# Shaping a minibinder against an allene oxide cyclase barrel-like protein

The target is an allene oxide cyclase barrel-like domain-containing protein from Actinomycetes, and the sequence here may be just one domain of it. The binding site lies mostly across beta strands, where hydrophobic and aromatic side chains sit among charged ones.

Target sequence: MSVVHEGIWEPQIRNEQNVNVADPQVGQIGSYYDELYDSSRELLGITIGRYEIRYKKVGGAVLTYYSEDLFLRDGIIHAEGWADFNDVKNGVWVGYPAVGLDGVYRGLDGRREWRVIEPDQPVEARISLHG

The starting binder, a helical protein of 76 residues: MSEEQKRAHLREVEDFLRQFKFVLDIFESRSDPFSRKLLETAIKHYEVNLEHYRKLAREMGIPEEDFEEVKRRVFG

Backbone model:
Amino acid sequence: MSVVHEGIWEPQIRNEQNVNVADPQVGQIGSYYDELYDSSRELLGITIGRYEIRYKKVGGAVLTYYSEDLFLRDGIIHAEGWADFNDVKNGVWVGYPAVGLDGVYRGLDGRREWRVIEPDQPVEARISLHG
Amino acid sequence: MSEEQKRAHLREVEDFLRQFKFVLDIFESRSDPFSRKLLETAIKHYEVNLEHYRKLAREMGIPEEDFEEVKRRVFG
Repeated sequence: MSVVHEGIWEPQIRNEQNVNVADPQVGQIGSYYDELYDSSRELLGITIGRYEIRYKKVGGAVLTYYSEDLFLRDGIIHAEGWADFNDVKNGVWVGYPAVGLDGVYRGLDGRREWRVIEPDQPVEARISLHG
Repeated sequence: MSEEQKRAHLREVEDFLRQFKFVLDIFESRSDPFSRKLLETAIKHYEVNLEHYRKLAREMGIPEEDFEEVKRRVFG
């Protein structure tokens, strides 16, 4: 059993953060609300997420922990994990494990991935879950 | 249960409640059927998890007043 959502267009509707983007500091956090539109641009659902800058590595990586609930037309997905905040800023695909909590997704797991295309513009996203 | 563990639990509860409030605020101005269905689903999800947080707080010996104070801090 697999569910795949590709070509998601995900505008961020609200973002509340104290993160210094130019020089992120450990302990800084953000909370966000995104809408998710499928490839036909119909509203698929919403993402409610938060992240925290957890530590900065000697090599420059800025390890950031993300936690997201996705409330979708056909169920609920939860995703959480690590990303390098530098990858986020540079438009690199980031992603972390996802699990289906309800609906057609229940009992499935896989990944939730996204990337910034352009600052302050909708991100591109994709979700792949398997049984 | 240590005071550190109780404070950590209450911080986790506060983070959770801020997400819940965030969802409620988002849907405050939306009335289309899909948004209403999402809101109903989300409310049920968050209410179930809130009860789990409250149950754990009681088991940890956190006073109900402290739990309610966190709710007031988030919801007013």

Initially, the binder's first helix lies against target Tyr33, Ile48 and their neighbours, while its second covers target Ile46 and Phe71. Each trial makes a few substitutions in the parent sequence, meaning the best design so far. All structures and outcomes here are model predictions, untested by experiment.

## Trial 1: Asp25Trp and Leu38Met

For this binder, Asp25Trp with Leu38Met is predicted to hinder binding. In the parent sequence, Asp25 on the first helix grazes target Arg14, and Leu38 on the second rests on target Ile46 and Phe71. The variant has no reliable pose. Losing a negative charge near arginine could matter, as could replacing branched leucine with flexible methionine.

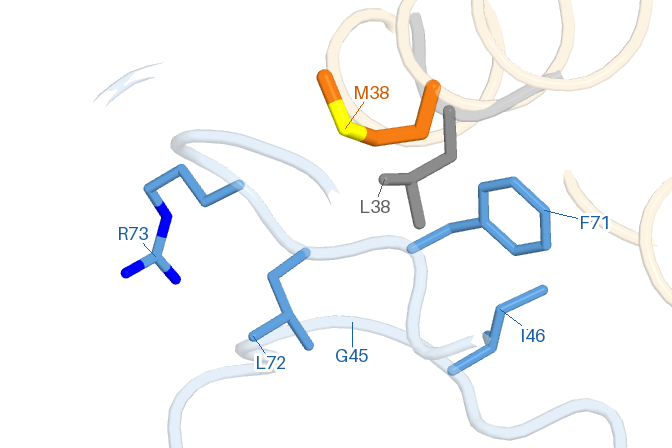
Leu38Met overlaid on the parent pose near target Ile46 and Phe71, with the old side chain gray, the new one orange and target residues blue. Each close-up shows one of several predicted models, with close polar atoms joined by dashes; the discussion ignores those that don't recur across predictions.

## Trial 2: Phe22Ile, Ile26Ser and Phe34Glu

With Phe22Ile, Ile26Ser and Phe34Glu, the binder underperforms the parent sequence in the prediction. Binder Phe22 and Ile26 both cover target Tyr33, while Phe34, on the second helix, reaches target Leu43 and Arg73. The model cannot place the variant confidently. Shedding so much hydrophobic surface at once may be too costly.

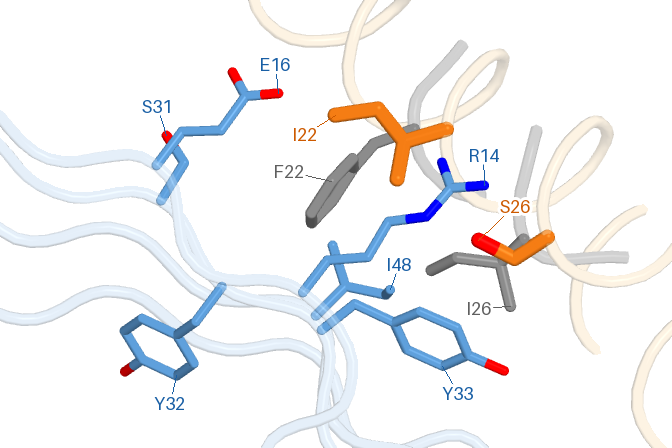
Phe22Ile and Ile26Ser beside target Arg14, Tyr32 and Tyr33.

## Trial 3: Gln19Met, Thr41Phe and Tyr46Arg

The Gln19Met, Thr41Phe and Tyr46Arg variant loses predicted binding strength. The original residues lean on target Ile48, Ile76 and Phe71, respectively, and no dependable pose remains. Arginine may be a poor substitute for an aromatic ring against Phe71, though any of the three could be responsible.

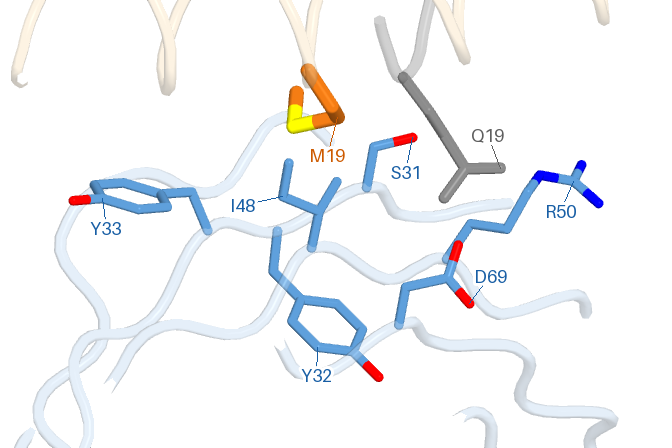
Gln19Met near target Ile48, Arg50 and Asp69.

## Trial 4: Asp15Leu and Phe34Glu

Computed against the parent sequence, Asp15Leu with Phe34Glu is strongly positive for binding. On the first helix, Asp15 only brushes target Arg50, whereas leucine nestles against target Ile29 and Glu52. Binder position 34 trades its packing for a salt bridge with target Arg73.

Elsewhere, binder Arg11 and Glu12 form salt bridges with target Glu52 and Arg54, and binder Gln19 hydrogen bonds to target Arg50, although binder Leu38 leaves target Phe71. Leucine plausibly anchors this stretch of helix while removing a negative charge near Glu52, but neither substitution is tested alone. Both carry forward.

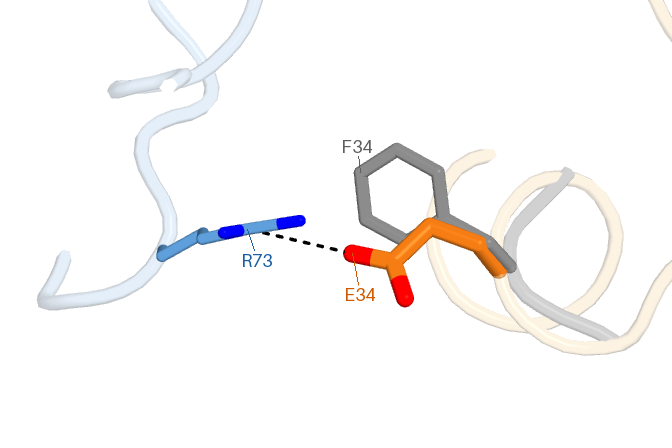
Phe34Glu beside target Arg73, with the old binder overlaid on the new pose.

## Trial 5: Glu12Thr, Thr41Met and Ala42Val

Should Glu12Thr, Thr41Met and Ala42Val be made, recognition of the target is expected to deteriorate sharply. Threonine gives up the salt bridge to target Arg54. On the second helix, Met41 packs more fully on target Phe71 and Ile76, and Val42 adds target Ile48. Yet binder Leu15 loses its packing, and binder Tyr46 its hydrogen bond to target Asp69. Extra bulk may lever the binder away from contacts elsewhere.

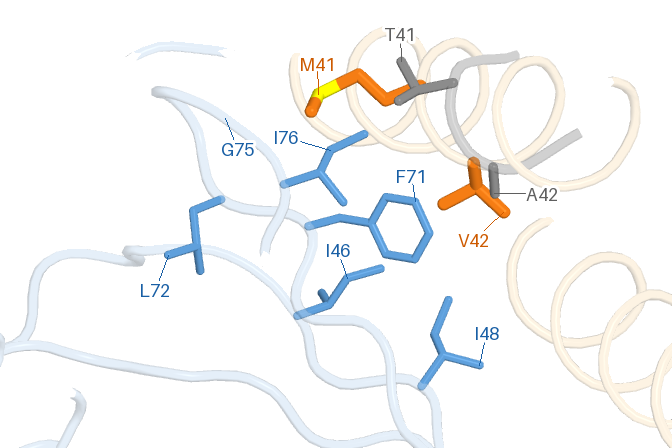
Thr41Met and Ala42Val against target Ile48, Phe71 and Ile76.

## Trial 6: Arg11Lys and Phe22Glu

The takeaway for Arg11Lys with Phe22Glu is that predicted binding deteriorates badly. Binder Arg11 engages both target Glu52 and the backbone of target Gly27, a double role that lysine may struggle to fill. Binder Phe22 spans target Arg14, Glu16, Ser31, Tyr32 and Tyr33, where glutamate would probably bury a charge near another acid. The variant's placement is uncertain.

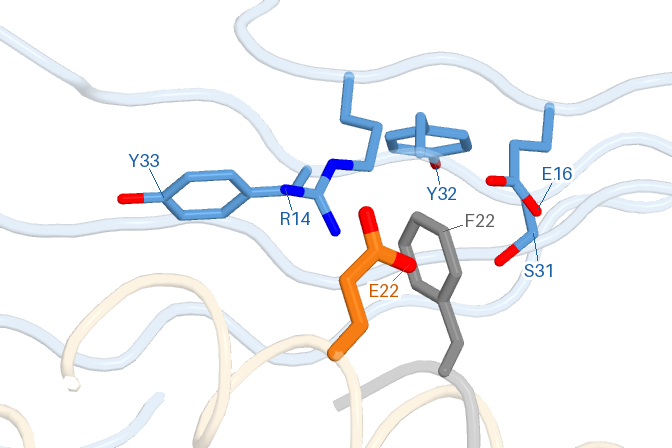
Phe22Glu among target Arg14, Glu16 and Tyr33.

## Trial 7: Gln19Val, Val23Trp and Phe27Trp

Gln19Val, Val23Trp and Phe27Trp together greatly hinder modelled binding, leaving no trustworthy pose. Binder Gln19 hydrogen bonds to target Arg50 and the Ile48 backbone, which valine's side chain cannot do. Binder Val23 sits on target Ile48, and Phe27 on target Tyr33 and Ile46, so two tryptophans may overcrowd this face of the first helix.

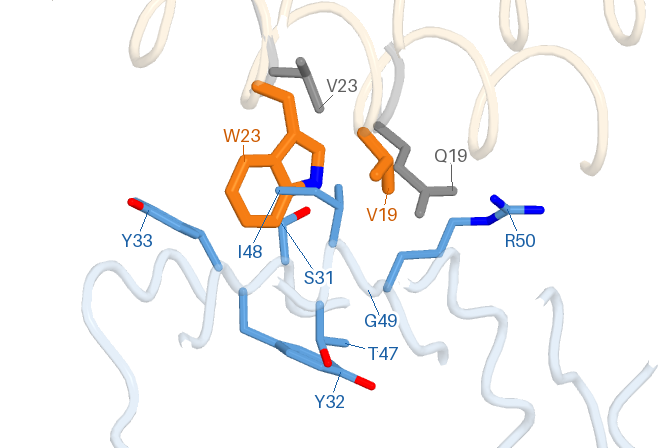
Gln19Val and Val23Trp overlaid on the parent pose near target Ile48 and Arg50.

## Trial 8: Val23Glu, Ile26Leu and Leu38Met

Carrying Val23Glu, Ile26Leu and Leu38Met, the binder is predicted to fall far short of the parent sequence, with no clear docking position. The replaced residues touch target Ile48, Arg14 and Tyr33, and Ile46, in that order. Two swaps are conservative, so a charge against hydrophobic Ile48 is the natural suspect, although Leu38Met also appears in the weaker variant of trial 1.

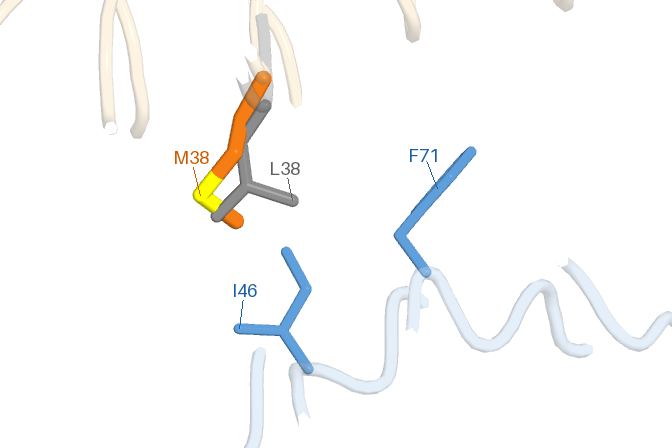
Leu38Met overlaid on the parent pose beside target Ile46 and Phe71.

## Trial 9: Leu15Tyr and Gln19Arg

The interaction made by the Leu15Tyr and Gln19Arg variant loses much of its computed strength. Binder Leu15 fits against target Ile29 and Glu52, with Gln19 one turn along against target Ile48 and Arg50. Both replacements are larger and may not fit together, but without a credible pose that remains a guess.

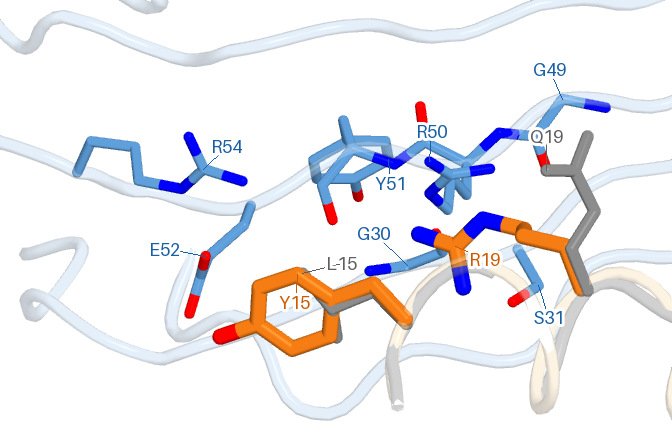
Leu15Tyr and Gln19Arg overlaid on the parent pose near target Arg50 and Glu52.

## Trial 10: Leu15Ile, Gln19Glu and Ala42Tyr

The computed outcome of Leu15Ile, Gln19Glu and Ala42Tyr is strongly negative for binding, and the pose is unresolved. Isoleucine keeps the hydrophobic character beside target Ile29, but glutamate lacks the hydrogen bond donor that glutamine offers the target's Ile48 backbone. Binder Ala42 already touches target Phe71, probably leaving little room for tyrosine.

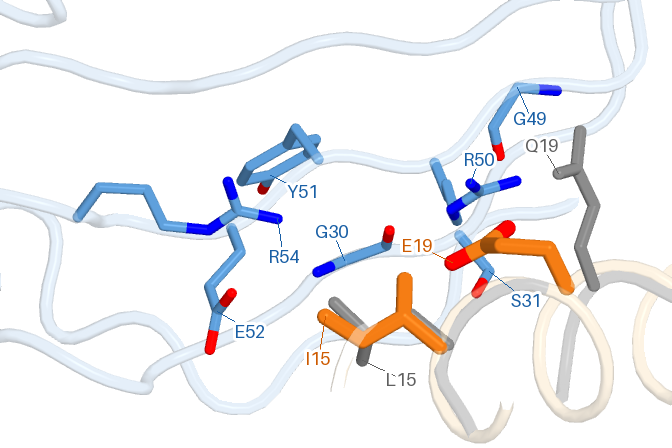
Leu15Ile and Gln19Glu overlaid on the parent pose near target Arg50 and Glu52.

## Trial 11: Phe27Met and Ala42Arg

If Phe27Met and Ala42Arg are made, predicted recognition deteriorates steeply. Methionine removes the ring lying on target Tyr33 and Ile46, and arginine puts a long, charged chain where a methyl group meets target Phe71. No convincing pose emerges. Three different enlargements of binder Ala42 now accompany losses, suggesting a tight space.

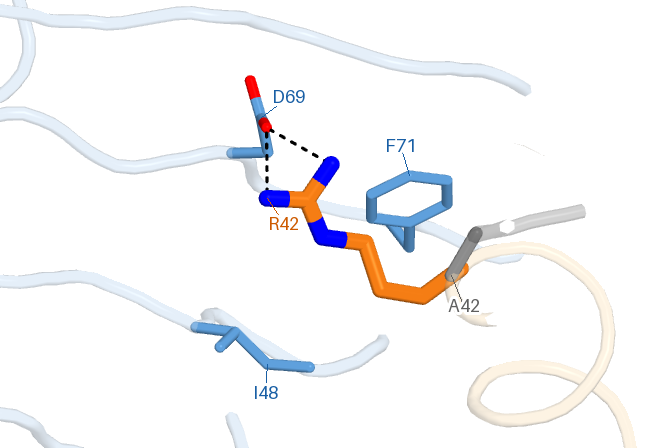
Ala42Arg near target Ile48, Asp69 and Phe71.

## Trial 12: Gln19Arg, Phe22Tyr and His45Gly

For Gln19Arg, Phe22Tyr and His45Gly, the upshot is much poorer predicted binding. Binder His45 hydrogen bonds to target Asp69 and rests on target Phe71; glycine removes that side chain and tends to loosen helices. Arginine again replaces glutamine beside target Arg50, and tyrosine adds a hydroxyl near target Tyr33. With the pose in doubt, their effects cannot be separated.

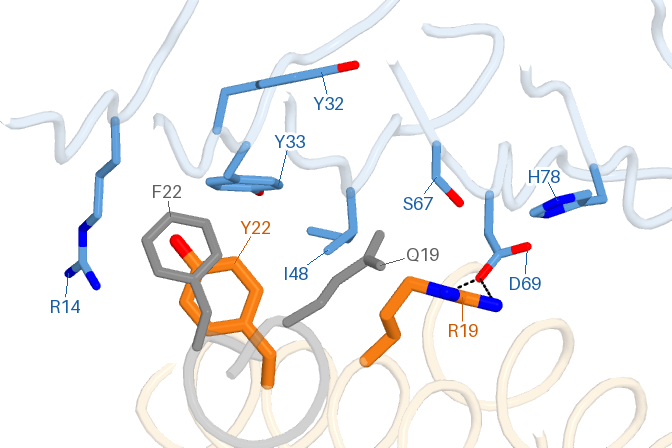
Gln19Arg and Phe22Tyr near target Tyr33, Ile48 and Asp69.

## Trial 13: Gln19Lys, Ile26Val and Ser35Ile

For this binder, Gln19Lys, Ile26Val and Ser35Ile are predicted to help binding. Lys19 gives up glutamine's hydrogen bonds but still lies along target Ile48 and Arg50, and gains a salt bridge to target Asp69. Its slim tip may fit where arginine's broader one would not. Val26 retains target Arg14 and Tyr33. On the second helix, Ser35 has no lasting contact, whereas isoleucine reaches target Glu35 and Leu43. All three join the parent sequence.

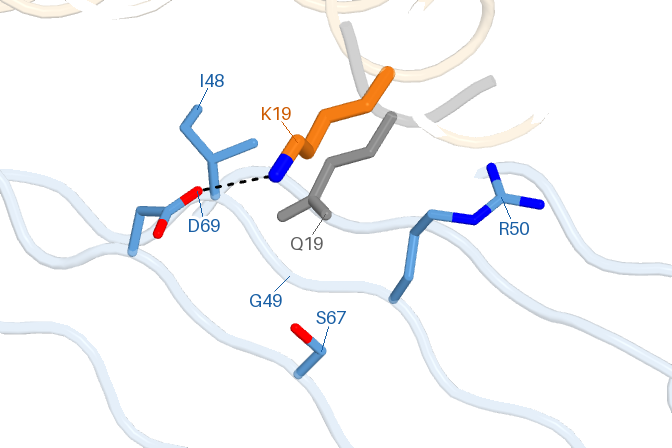
Gln19Lys among target Ile48, Arg50 and Asp69.

## Trial 14: Leu38His and Leu39Arg

Assessed with Leu38His and Leu39Arg, the binder falls far behind the parent sequence in predicted binding. These second-helix leucines flank target Ile46, with Leu38 also on target Gly45 and Leu39 on target Tyr33. Polar replacements probably suit this greasy patch poorly, and the model finds no secure placement.

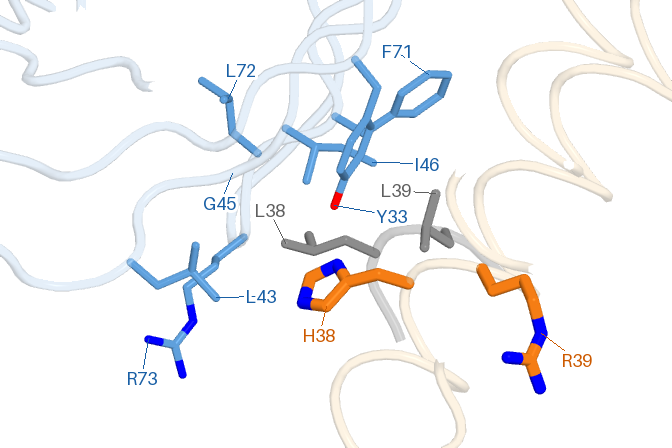
Leu38His and Leu39Arg overlaid on the parent pose around target Tyr33 and Ile46.

## Trial 15: Leu38Phe, Leu39Pro and Ala42Asp

The Leu38Phe, Leu39Pro and Ala42Asp variant gives up much of the parent sequence's modelled binding strength, along with any definite pose. Phenylalanine adds bulk over target Gly45 and Ile46, proline likely distorts the second helix, and aspartate brings a charge to target Phe71. Each could disrupt the packing.

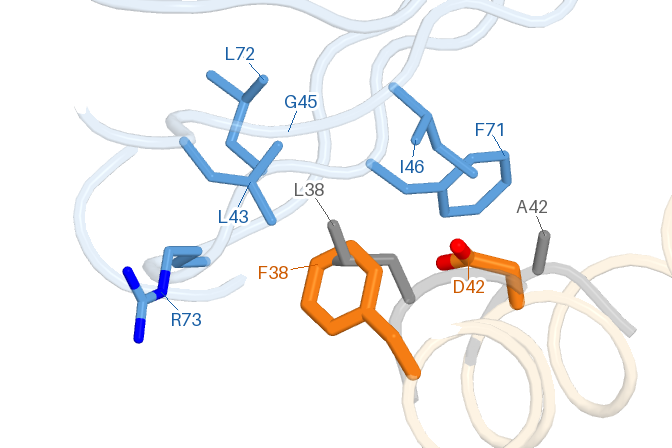
Leu38Phe and Ala42Asp overlaid on the parent pose near target Ile46 and Phe71.

## Trial 16: Arg30Tyr, Leu38Glu and Thr41Asn

Computed against the parent sequence, Arg30Tyr, Leu38Glu and Thr41Asn are heavily negative for binding. The binder docks differently. Its loop residue 30 exchanges a salt bridge with target Glu35 for packing on target Phe71. Binder Glu38 leaves target Ile46 for Ile48 and a salt bridge with Arg14, which binder Asn41 also touches. These new contacts apparently cannot replace the original arrangement.

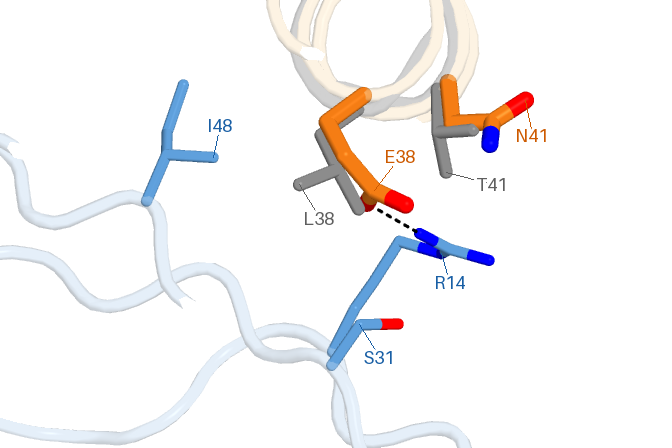
Leu38Glu and Thr41Asn near target Arg14 and Ile48, with the old binder overlaid on the new pose.

## Trial 17: Lys19Tyr and Ser29Asn

Should Lys19Tyr and Ser29Asn be made, recognition is expected to stay about the same. Tyrosine loses the salt bridge to target Asp69, but hydrogen bonds to the target's Ile48 backbone and lies across Ile48, Gly49 and Arg50. At the end of the first helix, Asn29 only skims target Arg14, to which serine hydrogen bonds. Gains and losses seem to cancel, and the parent sequence stays.

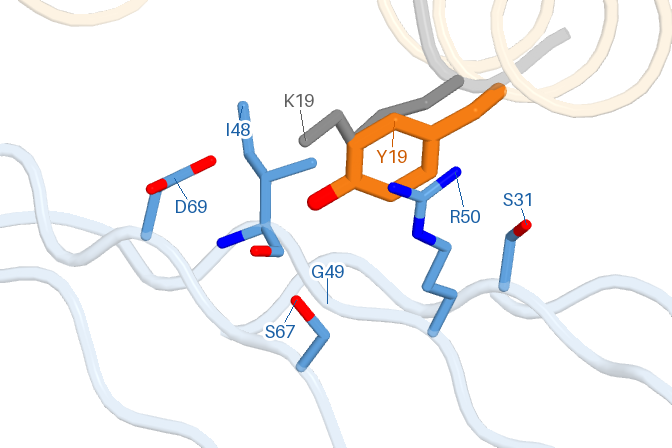
Lys19Tyr beside target Ile48, Gly49 and Arg50.

## Trial 18: Phe22Ile, Val23Ala and Arg73Lys

The takeaway for Phe22Ile, Val23Ala and Arg73Lys is that predicted binding improves. Ile22 keeps phenylalanine's partners except target Ser31, and Ala23 only just reaches target Ile48. Binder residue 73, on the third helix, has no steady contact either way.

Smaller side chains may let the first helix settle closer: binder Arg11 hydrogen bonds to the target's Gly27 backbone, Arg18 meets target Ile29, and Lys19 hydrogen bonds to target Ser67. Phe22Ile is also part of the weaker variant in trial 2, so context seems to matter. All three substitutions are kept.

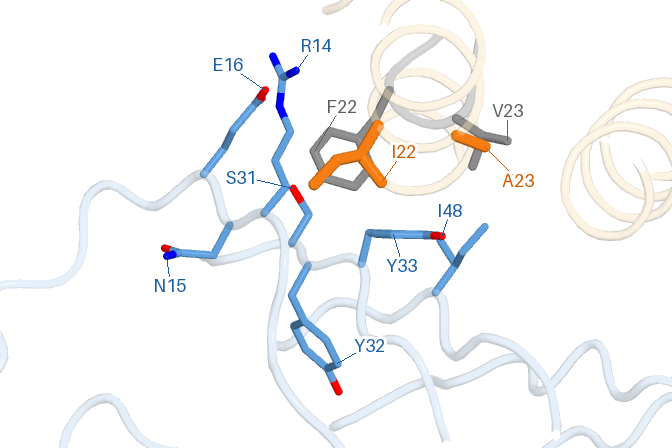
Phe22Ile and Val23Ala against target Arg14, Tyr33 and Ile48.

## Trial 19: Leu15Ile, Arg18Asn and Ile35Phe

For this binder, Leu15Ile, Arg18Asn and Ile35Phe are roughly binding-neutral in the model. Binder positions 15 and 18 both leave target Ile29, and Ile15 also loses target Glu52, though Asn18 hydrogen bonds to target Arg50. Phe35 extends its packing to target Ile46, while binder Arg11 loses its bond to target Gly27 and Glu12 its salt bridge to target Arg50. The exchange appears even, so none is adopted.

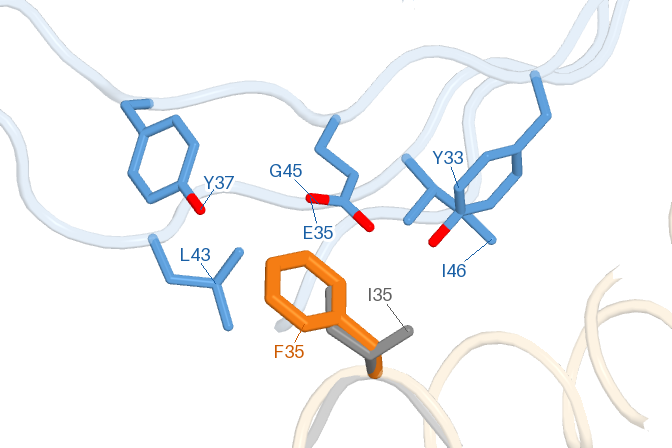
Ile35Phe near target Glu35, Leu43 and Ile46.

## What this target wants from a binder

The best design comes from trial 18 and is predicted to bind far better than the start, with a confidently modelled interface. It carries Asp15Leu, Gln19Lys, Phe22Ile, Val23Ala, Ile26Val, Phe34Glu, Ser35Ile and Arg73Lys.

Its sequence: MSEEQKRAHLREVELFLRKFKIALDVFESRSDPEIRKLLETAIKHYEVNLEHYRKLAREMGIPEEDFEEVKRKVFG

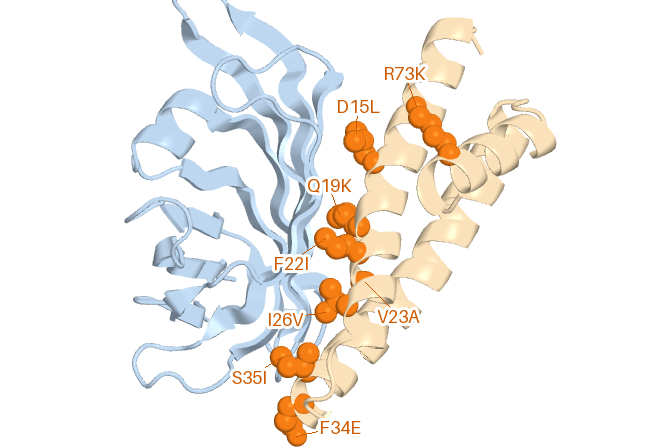
The final complex, with the target pale blue, the binder pale orange and side chains that differ from the start as orange spheres.

On the binder's first helix, the predictions favor modest hydrophobic side chains: leucine at 15 against target Ile29, isoleucine and valine at 22 and 26 over target Tyr33, and a small residue at 23. Position 19 suits a long side chain with a polar tip lying along target Ile48, either lysine reaching target Asp69 or, comparably, tyrosine.

On the second helix, they favor a hydrophobic residue at 35 by target Leu43, leucines at 38 and 39 around target Ile46, and Ala42, His45 and Tyr46 around target Phe71. Complementary charges surround this core, with binder Arg11, Glu12, Lys21, Asp25 and Arg30 pairing with target Glu52, Arg50, Glu16, Arg14 and Glu35, respectively.

Because substitutions always come in groups, the cautions are inferences. The predictions disfavor charges at binder positions 22, 23, 38 and 39, proline or glycine within the second helix, and added bulk at 23 or 42, where the target seems to leave little room.